The target was the bacterial phosphonate C-P lyase system protein PhnG.

Target sequence: MNQERQTWLGLLARANRDYLENIWATYNPGVPIQKLAGPETGLVQLNTQACKASVSFQFGEASCTRCVIAIGKIQGYAVHLGSDLRKAELAAYLDAFLQTAPSHQRELVLHPIRQQLELKKAERDQLTAATSVRFYTTQKT

Starting minibinder sequence: SLIIEVTIRDPEPENTDILADLIGEQMEDVLEENGITSISIIRAKVYFRGRLVAEADVYPSFANN

Co-folded model of the target and the binder:
């Protein structure tokens, strides 16, 4: 439950999958990895309680993907909104790696993710592309 | 407020408190990506086999800025 780890769990969940693949190829120790849970996609439901002018997200497939692994005694954990099974695996692997990495190496992994998120935001603003999520409202009951 | 409800399938999830926070934080990103700044509280609820196993409130930074 340390704050630094909570931060990188969020960054890894938002990272580009190809980046995670490349960085894991760099740091993969080549030892056995135990799959403790998943990777597996779960259902996402969204409800608004107070917004009458409710924002309609465009729903495509709405999902959450979770993966839990162990490398030795270190457990790596990942969850992201979306259905990319491999991304969840990679994020979990890197969570395990970052737990024993020195601070400078953590930053080498994490800083490019922050940069990618900034570039992705600028591109999304121009293209108006959106992540699909599913909404429900519970206000009527 | 916005309630996001996530159902996790077998096996039973571990670290459920962190899970709810992570989902709420990612929903903040989705709201921002879609230009939605009117939501001041995201309440993430995680269910397993019909049971509520975790809940977290996330306060989007774009709503407080």
């Amino acid at each position: 439950m340390n704050q630094e780890r909570q931060t990188w769990l969020g960054l890894l969940a938002r990272a580009n999958r190809d980046y995670l693949e490349n960085i894991w190829a760099t740091y993969n120790p080549g030892v056995p990895i135990q799959k403790l849970a998943g990777p597996e996609t779960g259902l996402v439901q969204l409800n608004t309680q107070a917004c009458k002018a409710s924002v309609s997200f465009q729903f495509g497939e709405a999902s959450c993907t979770r993966c839990v692994i162990a490398i030795g005694k270190i457990q790596g954990y990942a969850v992201h909104l979306g259905s990319d099974l491999r991304k969840a695996e990679l994020a979990a692997y890197l969570d395990a790696f970052l737990q024993t990495a020195p601070s400078h190496q953590r930053e080498l992994v994490l800083h490019p993710i922050r940069q990618q998120l900034e570039l992705k935001k600028a591109e999304r603003d121009q293209l108006t592309a959106a992540t699909s999520v599913r909404f429900y409202t519970t206000q009527k009951t | 407020s916005l309630i996001i409800e996530v159902t996790i399938r077998d096996p039973e999830p571990e670290n459920t408190d962190i899970l709810a926070d992570l989902i709420g934080e990612q929903m903040e990103d989705v709201l921002e990506e879609n230009g939605i700044t009117s939501i001041s509280i995201i309440r993430a609820k995680v269910y397993f086999r019909g049971r509520l196993v975790a809940e977290a409130d996330v306060y989007p930074s774009f709503a407080n800025n």

All structures and all gains, losses and neutral effects described here were computed, not measured.

The first design, containing Leu2→Val/Arg9→Pro/Glu25→Asn/Ile36→Thr, was predicted to bind more loosely than the starting sequence, which remained the baseline. Originally, binder Leu2 and Ile36 lay against target Phe135 and Val55, binder Arg9 formed a salt bridge with target Glu40, and binder Glu25 grazed target Gly10. The variant could not be placed reliably on the target. Proline lacks a backbone NH and may have disturbed the binder's first strand, but no edit could be blamed individually.

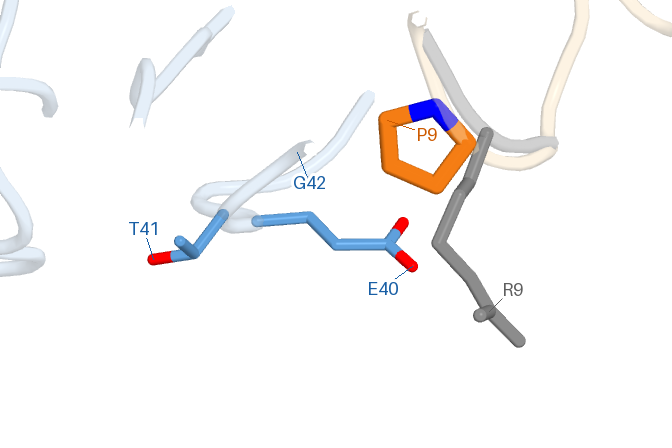
Arg9→Pro, with the variant laid onto the earlier pose, showing the old side chain in gray, the new one in orange, and target Glu40, Thr41 and Gly42 in blue. Dashes in these pictures mark polar contacts in a single prediction; the discussion ignores those that don't recur across predictions.

Ser1→Thr, compared with the baseline, was predicted to preserve affinity and was not kept. Either residue at the binder's N-terminus made a backbone hydrogen bond with target Gln49, an interaction that had no need of threonine's extra methyl group.

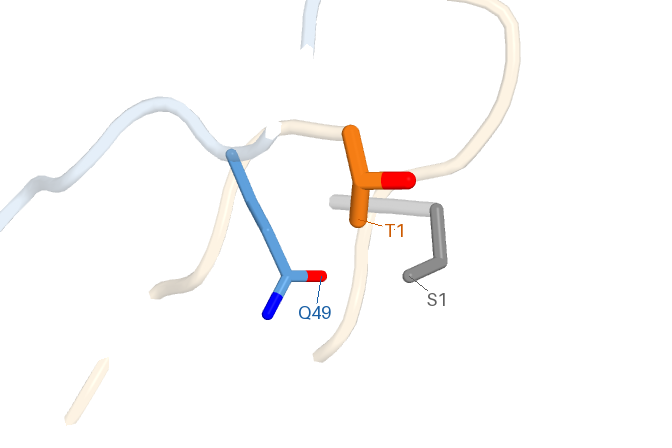
Ser1→Thr beside target Gln49.

Leu22→Phe pushed predicted binding downward. Leucine at this position in the binder's first helix had rested against target Leu9 and Val79, whereas the variant had no dependable modelled placement. Both side chains are hydrophobic, so the larger, rigid ring was probably a poor fit in shape.

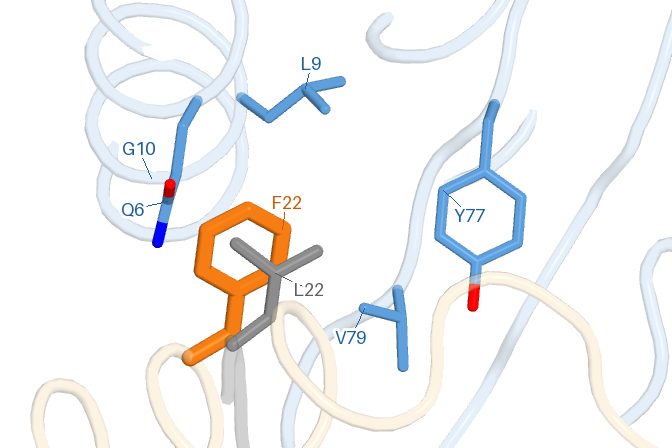
Leu22→Phe among target Gln6, Leu9, Tyr77 and Val79.

After Glu32→Ile, the binder was expected to hold the target about as tightly as the baseline, which stayed in place. This helix position exchanged contact with target Lys121 for contact with target Arg124, while binder Glu33 lost its salt bridge to that arginine and binder Arg9 its backbone hydrogen bond to target Arg66. The new packing may have offset these losses.

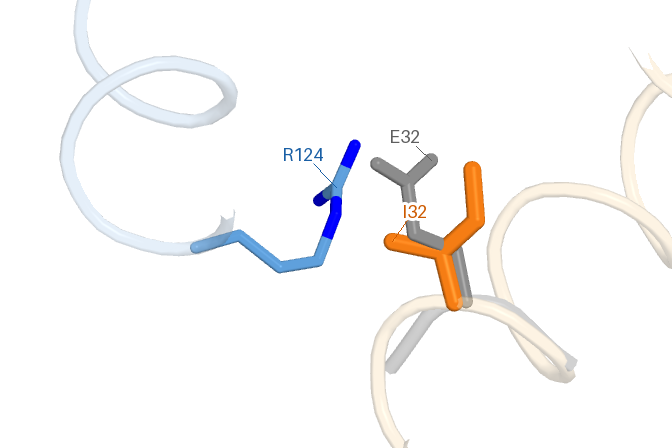
Glu32→Ile near target Arg124, with the old binder laid onto the new pose.

The sequence containing Asn15→Tyr was predicted to bind far more tightly and became the baseline. Asparagine, in the loop before the binder's helix, had only brushed target Tyr77. Tyrosine lay against target Met1 and Tyr77 and hydrogen-bonded to target Gln75, suggesting that a broad ring with a polar tip suited this partly hydrophobic, partly polar patch. The pose also shifted, changing the register, or residue pairing, between binder and target strands. The backbones of binder Ile3 and Glu5 now paired with target Gln49 and Asn47 instead of Asn47 and Gln45.

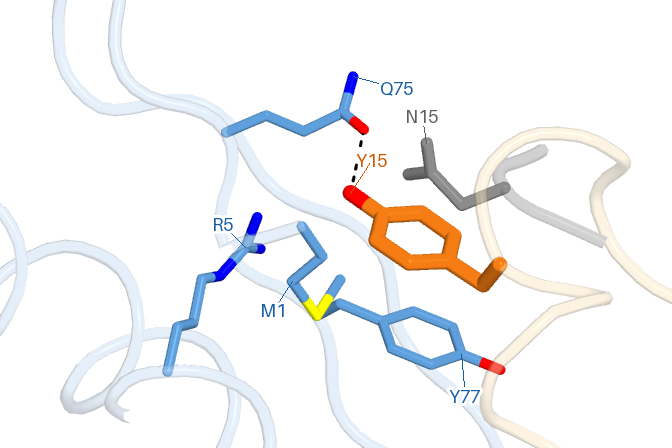
Asn15→Tyr with target Met1, Arg5, Gln75 and Tyr77.

Tyr15→Val, compared with this new baseline, was predicted to reduce affinity. Valine still met target Tyr77, as binder Glu12 now did too, but it lost the contact with target Met1 and the hydrogen bond to target Gln75. Its short, branched side chain apparently covered too little of the patch, and tyrosine was retained.

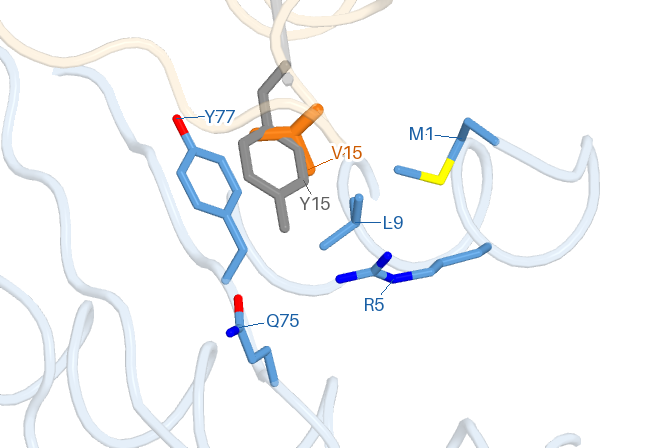
Tyr15→Val with target Met1, Leu9, Gln75 and Tyr77.

Together, Ile4→Leu/Asp10→Thr/Leu19→Met/Asp21→Leu pushed computed binding upward, and all four edits were carried forward. On the binder's strand, position 4 moved from target Phe59 to Leu46, and Thr10 hydrogen-bonded to target Arg66 where aspartate had lacked a steady partner. In the helix, the longer, flexible Met19 kept leucine's contact with target Val79 and also reached target Arg66, while binder position 21 remained at the fringe of target Gln6. Binder Ile3 and Glu5 returned to their original backbone partners. Closer engagement of target Arg66 was a plausible cause, although the contributions were not separated.

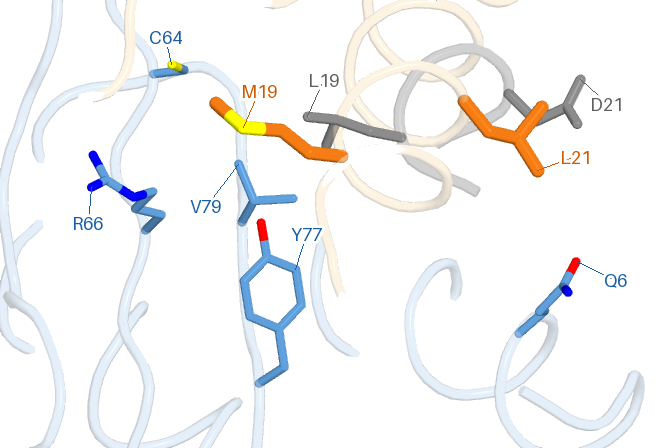
Leu19→Met/Asp21→Leu with target Gln6, Cys64, Arg66, Tyr77 and Val79.

After Gln26→Arg, the modelled binder held the target far more loosely than the baseline did. Glutamine had reached from the helix to hydrogen-bond with the backbone of target Val79 and Leu81 while lying against target His80 and Leu81. Arginine kept only the packing with Leu81, the pose shifted, and strand pairing with target Gln45 and Asn47 was lost. A neutral amide can both donate and accept hydrogen bonds, which probably matched the exposed target backbone better than a long, charged donor.

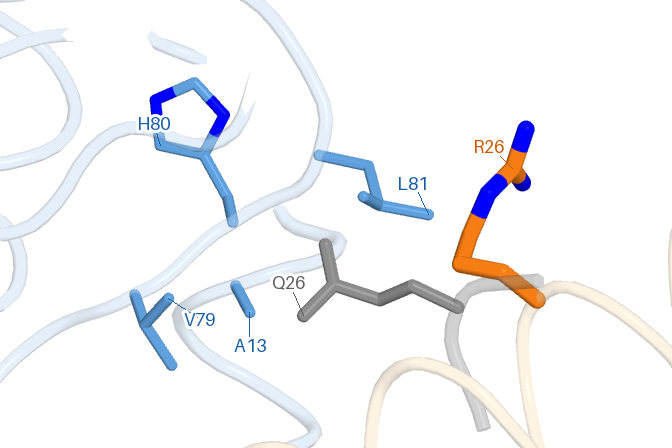
Gln26→Arg with target Ala13, Val79, His80 and Leu81.

The design containing Gln26→Phe was predicted to bind more loosely. The ring contacted target Ala13, His80 and Leu81, and the strand changed register, but the hydrogen bonds from binder position 26 to the target backbone disappeared. Hydrophobic contact seemed to replace only part of what the amide supplied, so glutamine stayed.

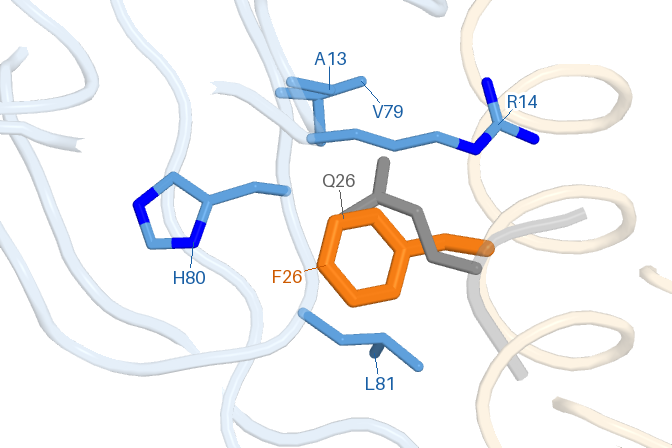
Gln26→Phe with target Ala13, Val79, His80 and Leu81.

Ile3→Asp was predicted to leave affinity at the baseline level and was not adopted. Aspartate gave up isoleucine's side-chain contact with target Asn47 but kept the backbone hydrogen bond to it. Tolerance of such a different side chain suggested that this strand position contributed mainly through its backbone.

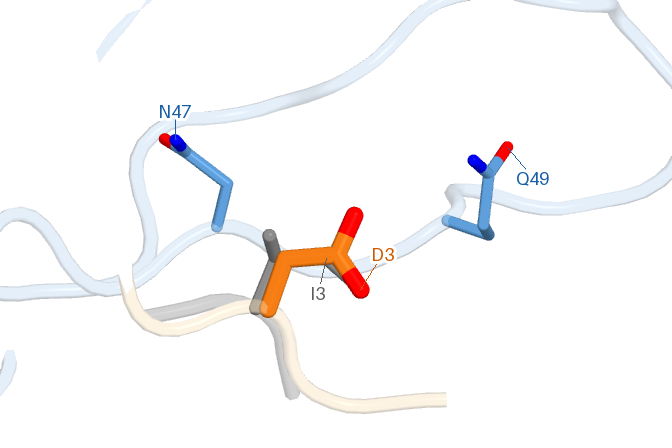
Ile3→Asp beside target Asn47 and Gln49.

Leu22→Val moved predicted binding in neither direction, and leucine was retained. Valine stayed against target Val79 but no longer reached target Leu9, while elsewhere binder Leu4 gained contact with target Val44. Taken with the phenylalanine result, this implied that the site accepted a smaller aliphatic group more readily than an aromatic ring.

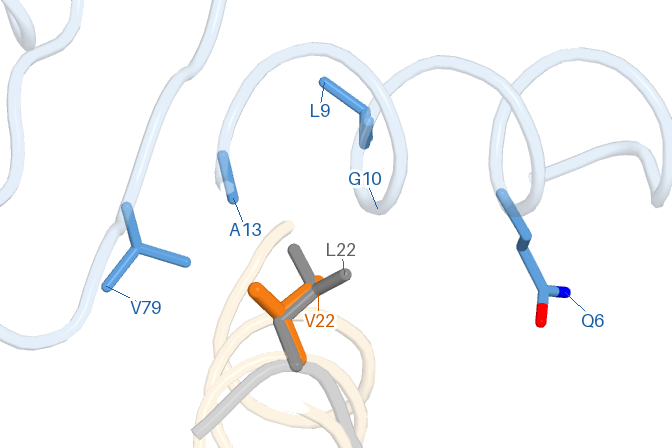
Leu22→Val among target Leu9, Gly10, Ala13 and Val79.

After Ile3→Tyr/Glu12→Leu/Tyr15→Ile/Ile18→His, the binder was expected to hold the target far more loosely than the baseline. In the binder's loop, Leu12 touched target Ala37 but lacked glutamate's salt bridge to target Arg66, and Ile15 kept only target Tyr77, losing Met1, Val68 and Gln75. In the helix, His18 hydrogen-bonded to target Gln6 and met target Leu9, but gave up isoleucine's contact with target Tyr77. Binder Tyr3 engaged target Gln49 as the pose shifted. Poorer coverage around target Tyr77 may have mattered, but the effect could not be assigned to one edit.

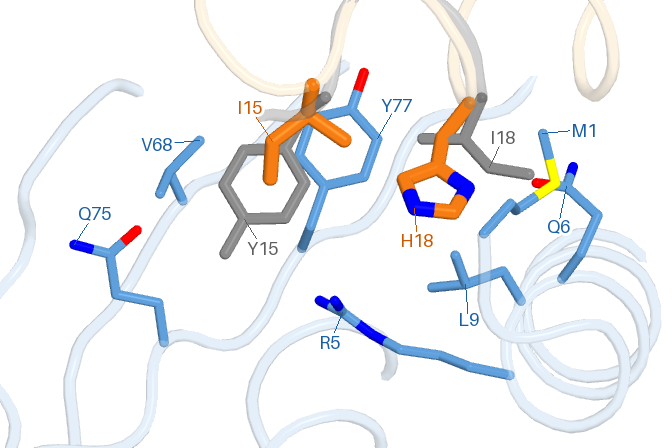
Tyr15→Ile/Ile18→His with target Met1, Gln6, Leu9, Val68, Gln75 and Tyr77.

The sequence containing Glu5→Val/Glu12→Leu/Tyr15→Leu/Glu25→Gln bound with essentially unchanged predicted tightness and was not kept. Binder Leu15 retained only target Tyr77, and binder Leu12 lay against target Ala37 and Arg66 without a salt bridge. Binder Val5 paired with target Asn47 in the shifted register, while Gln25, like the glutamate before it, scarcely reached target Arg14. New contacts from binder Leu2 and Ile3 to target Ala50 and Cys51 may have compensated. In this combination, at least, Tyr15 could be replaced without a net predicted cost.

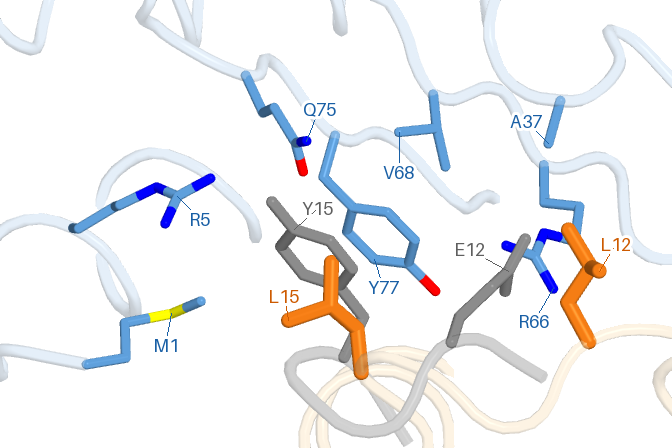
Glu12→Leu/Tyr15→Leu with target Met1, Ala37, Arg66, Val68, Gln75 and Tyr77.

Glu5→Asn, compared with the baseline, was predicted to preserve affinity and was set aside. The shorter side chain lost the hydrogen bond to target Asn47, but backbone pairing with target Gln45 persisted, and binder Glu33 gained a salt bridge to target Lys120. The side-chain bond appeared dispensable.

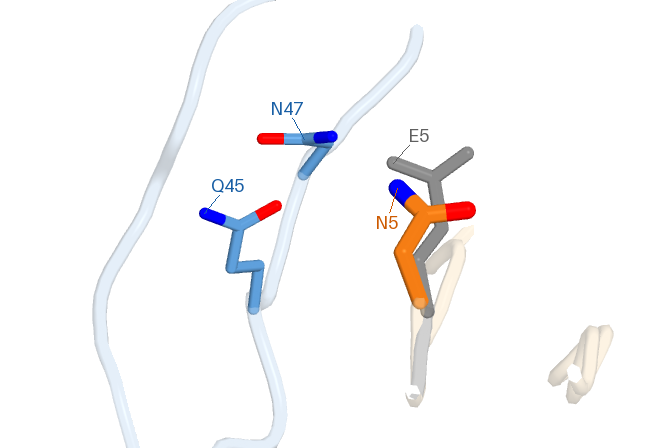
Glu5→Asn beside target Gln45 and Asn47.

Arg9→Lys left computed binding about where it was, and the baseline stood. Lysine kept the positive charge but only skimmed target Glu40 and Arg66, losing arginine's salt bridge to the former. Either that bridge offered little net benefit, or a new one between binder Glu32 and target Lys121 balanced its loss.

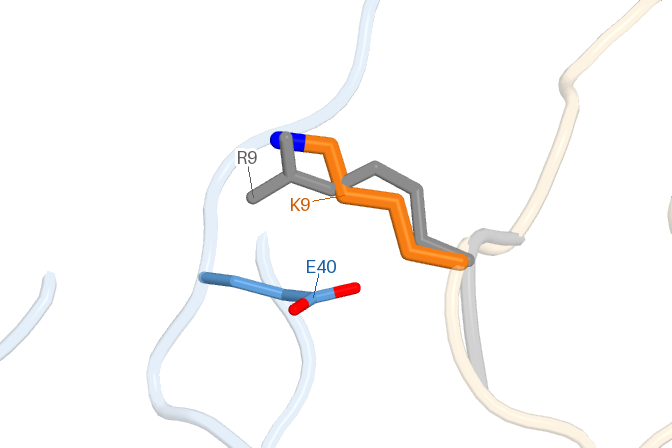
Arg9→Lys near target Glu40.

After Ser1→Gln, the modelled binder held on about as tightly as the baseline, and serine stayed. The backbone hydrogen bond to target Gln49 gave way to glancing contact with target Asn47, Thr48 and Gln49. As with threonine, the identity of the terminal residue seemed to matter little.

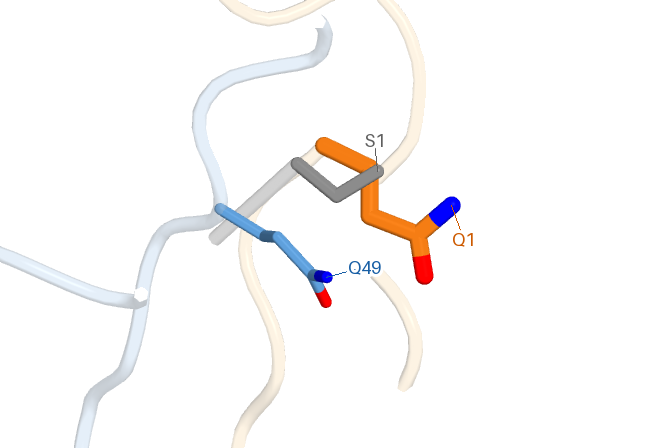
Ser1→Gln beside target Gln49.

The design containing Leu22→Tyr was predicted to bind more loosely. Tyrosine kept the contacts with target Leu9 and Val79 and added packing and a hydrogen bond to the backbone of target Gln6, so the local contacts did not explain the decline. Elsewhere, binder Thr10 lost its hydrogen bond to target Arg66. Since phenylalanine also fared poorly and valine did not, aromatic bulk may have hindered the seating of the helix.

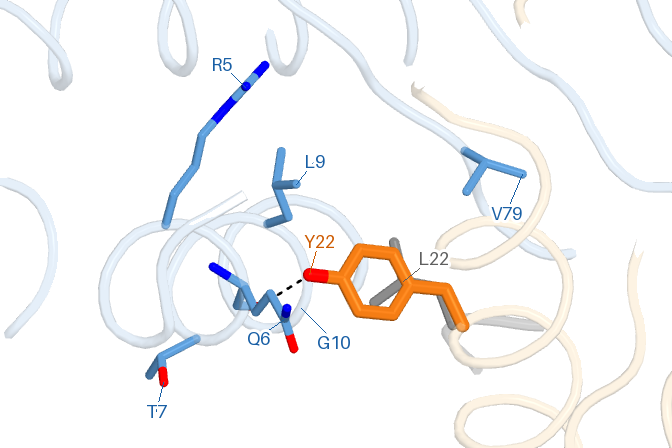
Leu22→Tyr among target Gln6, Leu9, Gly10 and Val79.

Arg9→Asp, compared with the baseline, was predicted to enhance affinity and was carried forward. The salt bridge with target Glu40 disappeared and aspartate found no stable partner, so its own contacts did not account for the gain. The pose shifted, pairing the backbones of binder Ser1 and Ile3 with target Cys51 and Gln49 and bringing binder Leu2 against target Ala50. The benefit was probably indirect, although register alone was an insufficient explanation, because similar shifts had accompanied neutral and unfavorable designs.

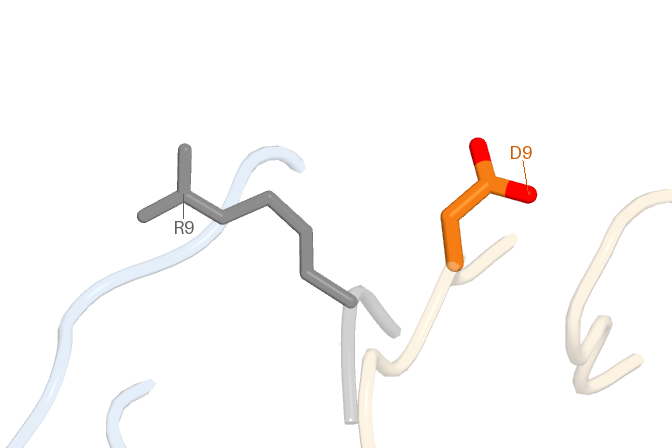
Arg9→Asp, with the old binder laid onto the new pose and no target residue close enough to be drawn.

Glu5→Phe pushed predicted binding neither up nor down and was not adopted. Backbone pairing with target Asn47 was maintained, while side-chain contact moved from that residue to target Gln49. Like asparagine earlier, the ring was tolerated, consistent with a position that worked chiefly through its backbone.

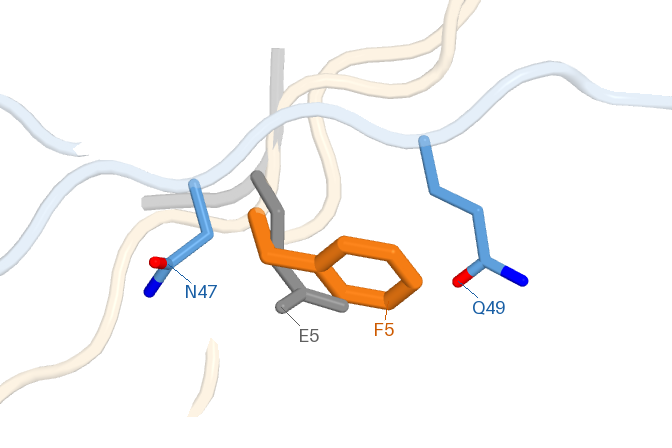
Glu5→Phe beside target Asn47 and Gln49.

The best design overall carried Ile4→Leu/Arg9→Asp/Asp10→Thr/Asn15→Tyr/Leu19→Met/Asp21→Leu. It had a confidently modelled interface and was predicted to bind far more tightly than the starting sequence.

Final sequence: SLILEVTIDTPEPEYTDIMALLIGEQMEDVLEENGITSISIIRAKVYFRGRLVAEADVYPSFANN

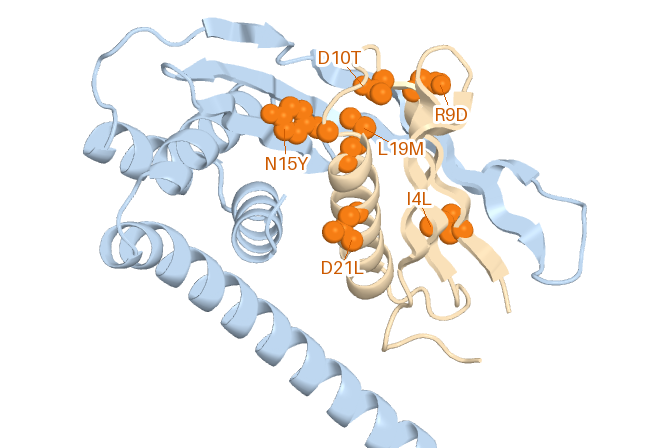
The whole final complex, with the target in pale blue, the binder in pale orange and the side chains that differ from the start as orange spheres.

Overall, the predictions favored a binder that paired a strand with target residues Gln45 to Cys51 and covered the neighboring surface with a loop and helix. The clearest side-chain preferences were glutamine at binder position 26, hydrogen-bonding to the target backbone at Leu81, and tyrosine at position 15, spanning target Met1, Val68, Gln75 and Tyr77. Binder Ile18, Met19, Leu22, Ile23 and Met27 supplied a nonaromatic hydrophobic face over target Leu9, Val79 and Leu81. Acidic binder residues 12, 29, 32 and 33 met target Arg66, Arg14, Arg124 and Lys120, respectively, although no individual salt bridge was shown to be essential.

The predictions tolerated varied side chains at binder positions 1, 3 and 5, and preferred aspartate to arginine at position 9 despite its lack of a steady contact. They disfavored aromatic rings at position 22, arginine or phenylalanine at position 26, and valine in place of Tyr15. Proline at position 9 and histidine at position 18 remained suspect, having appeared only within unfavorable combinations.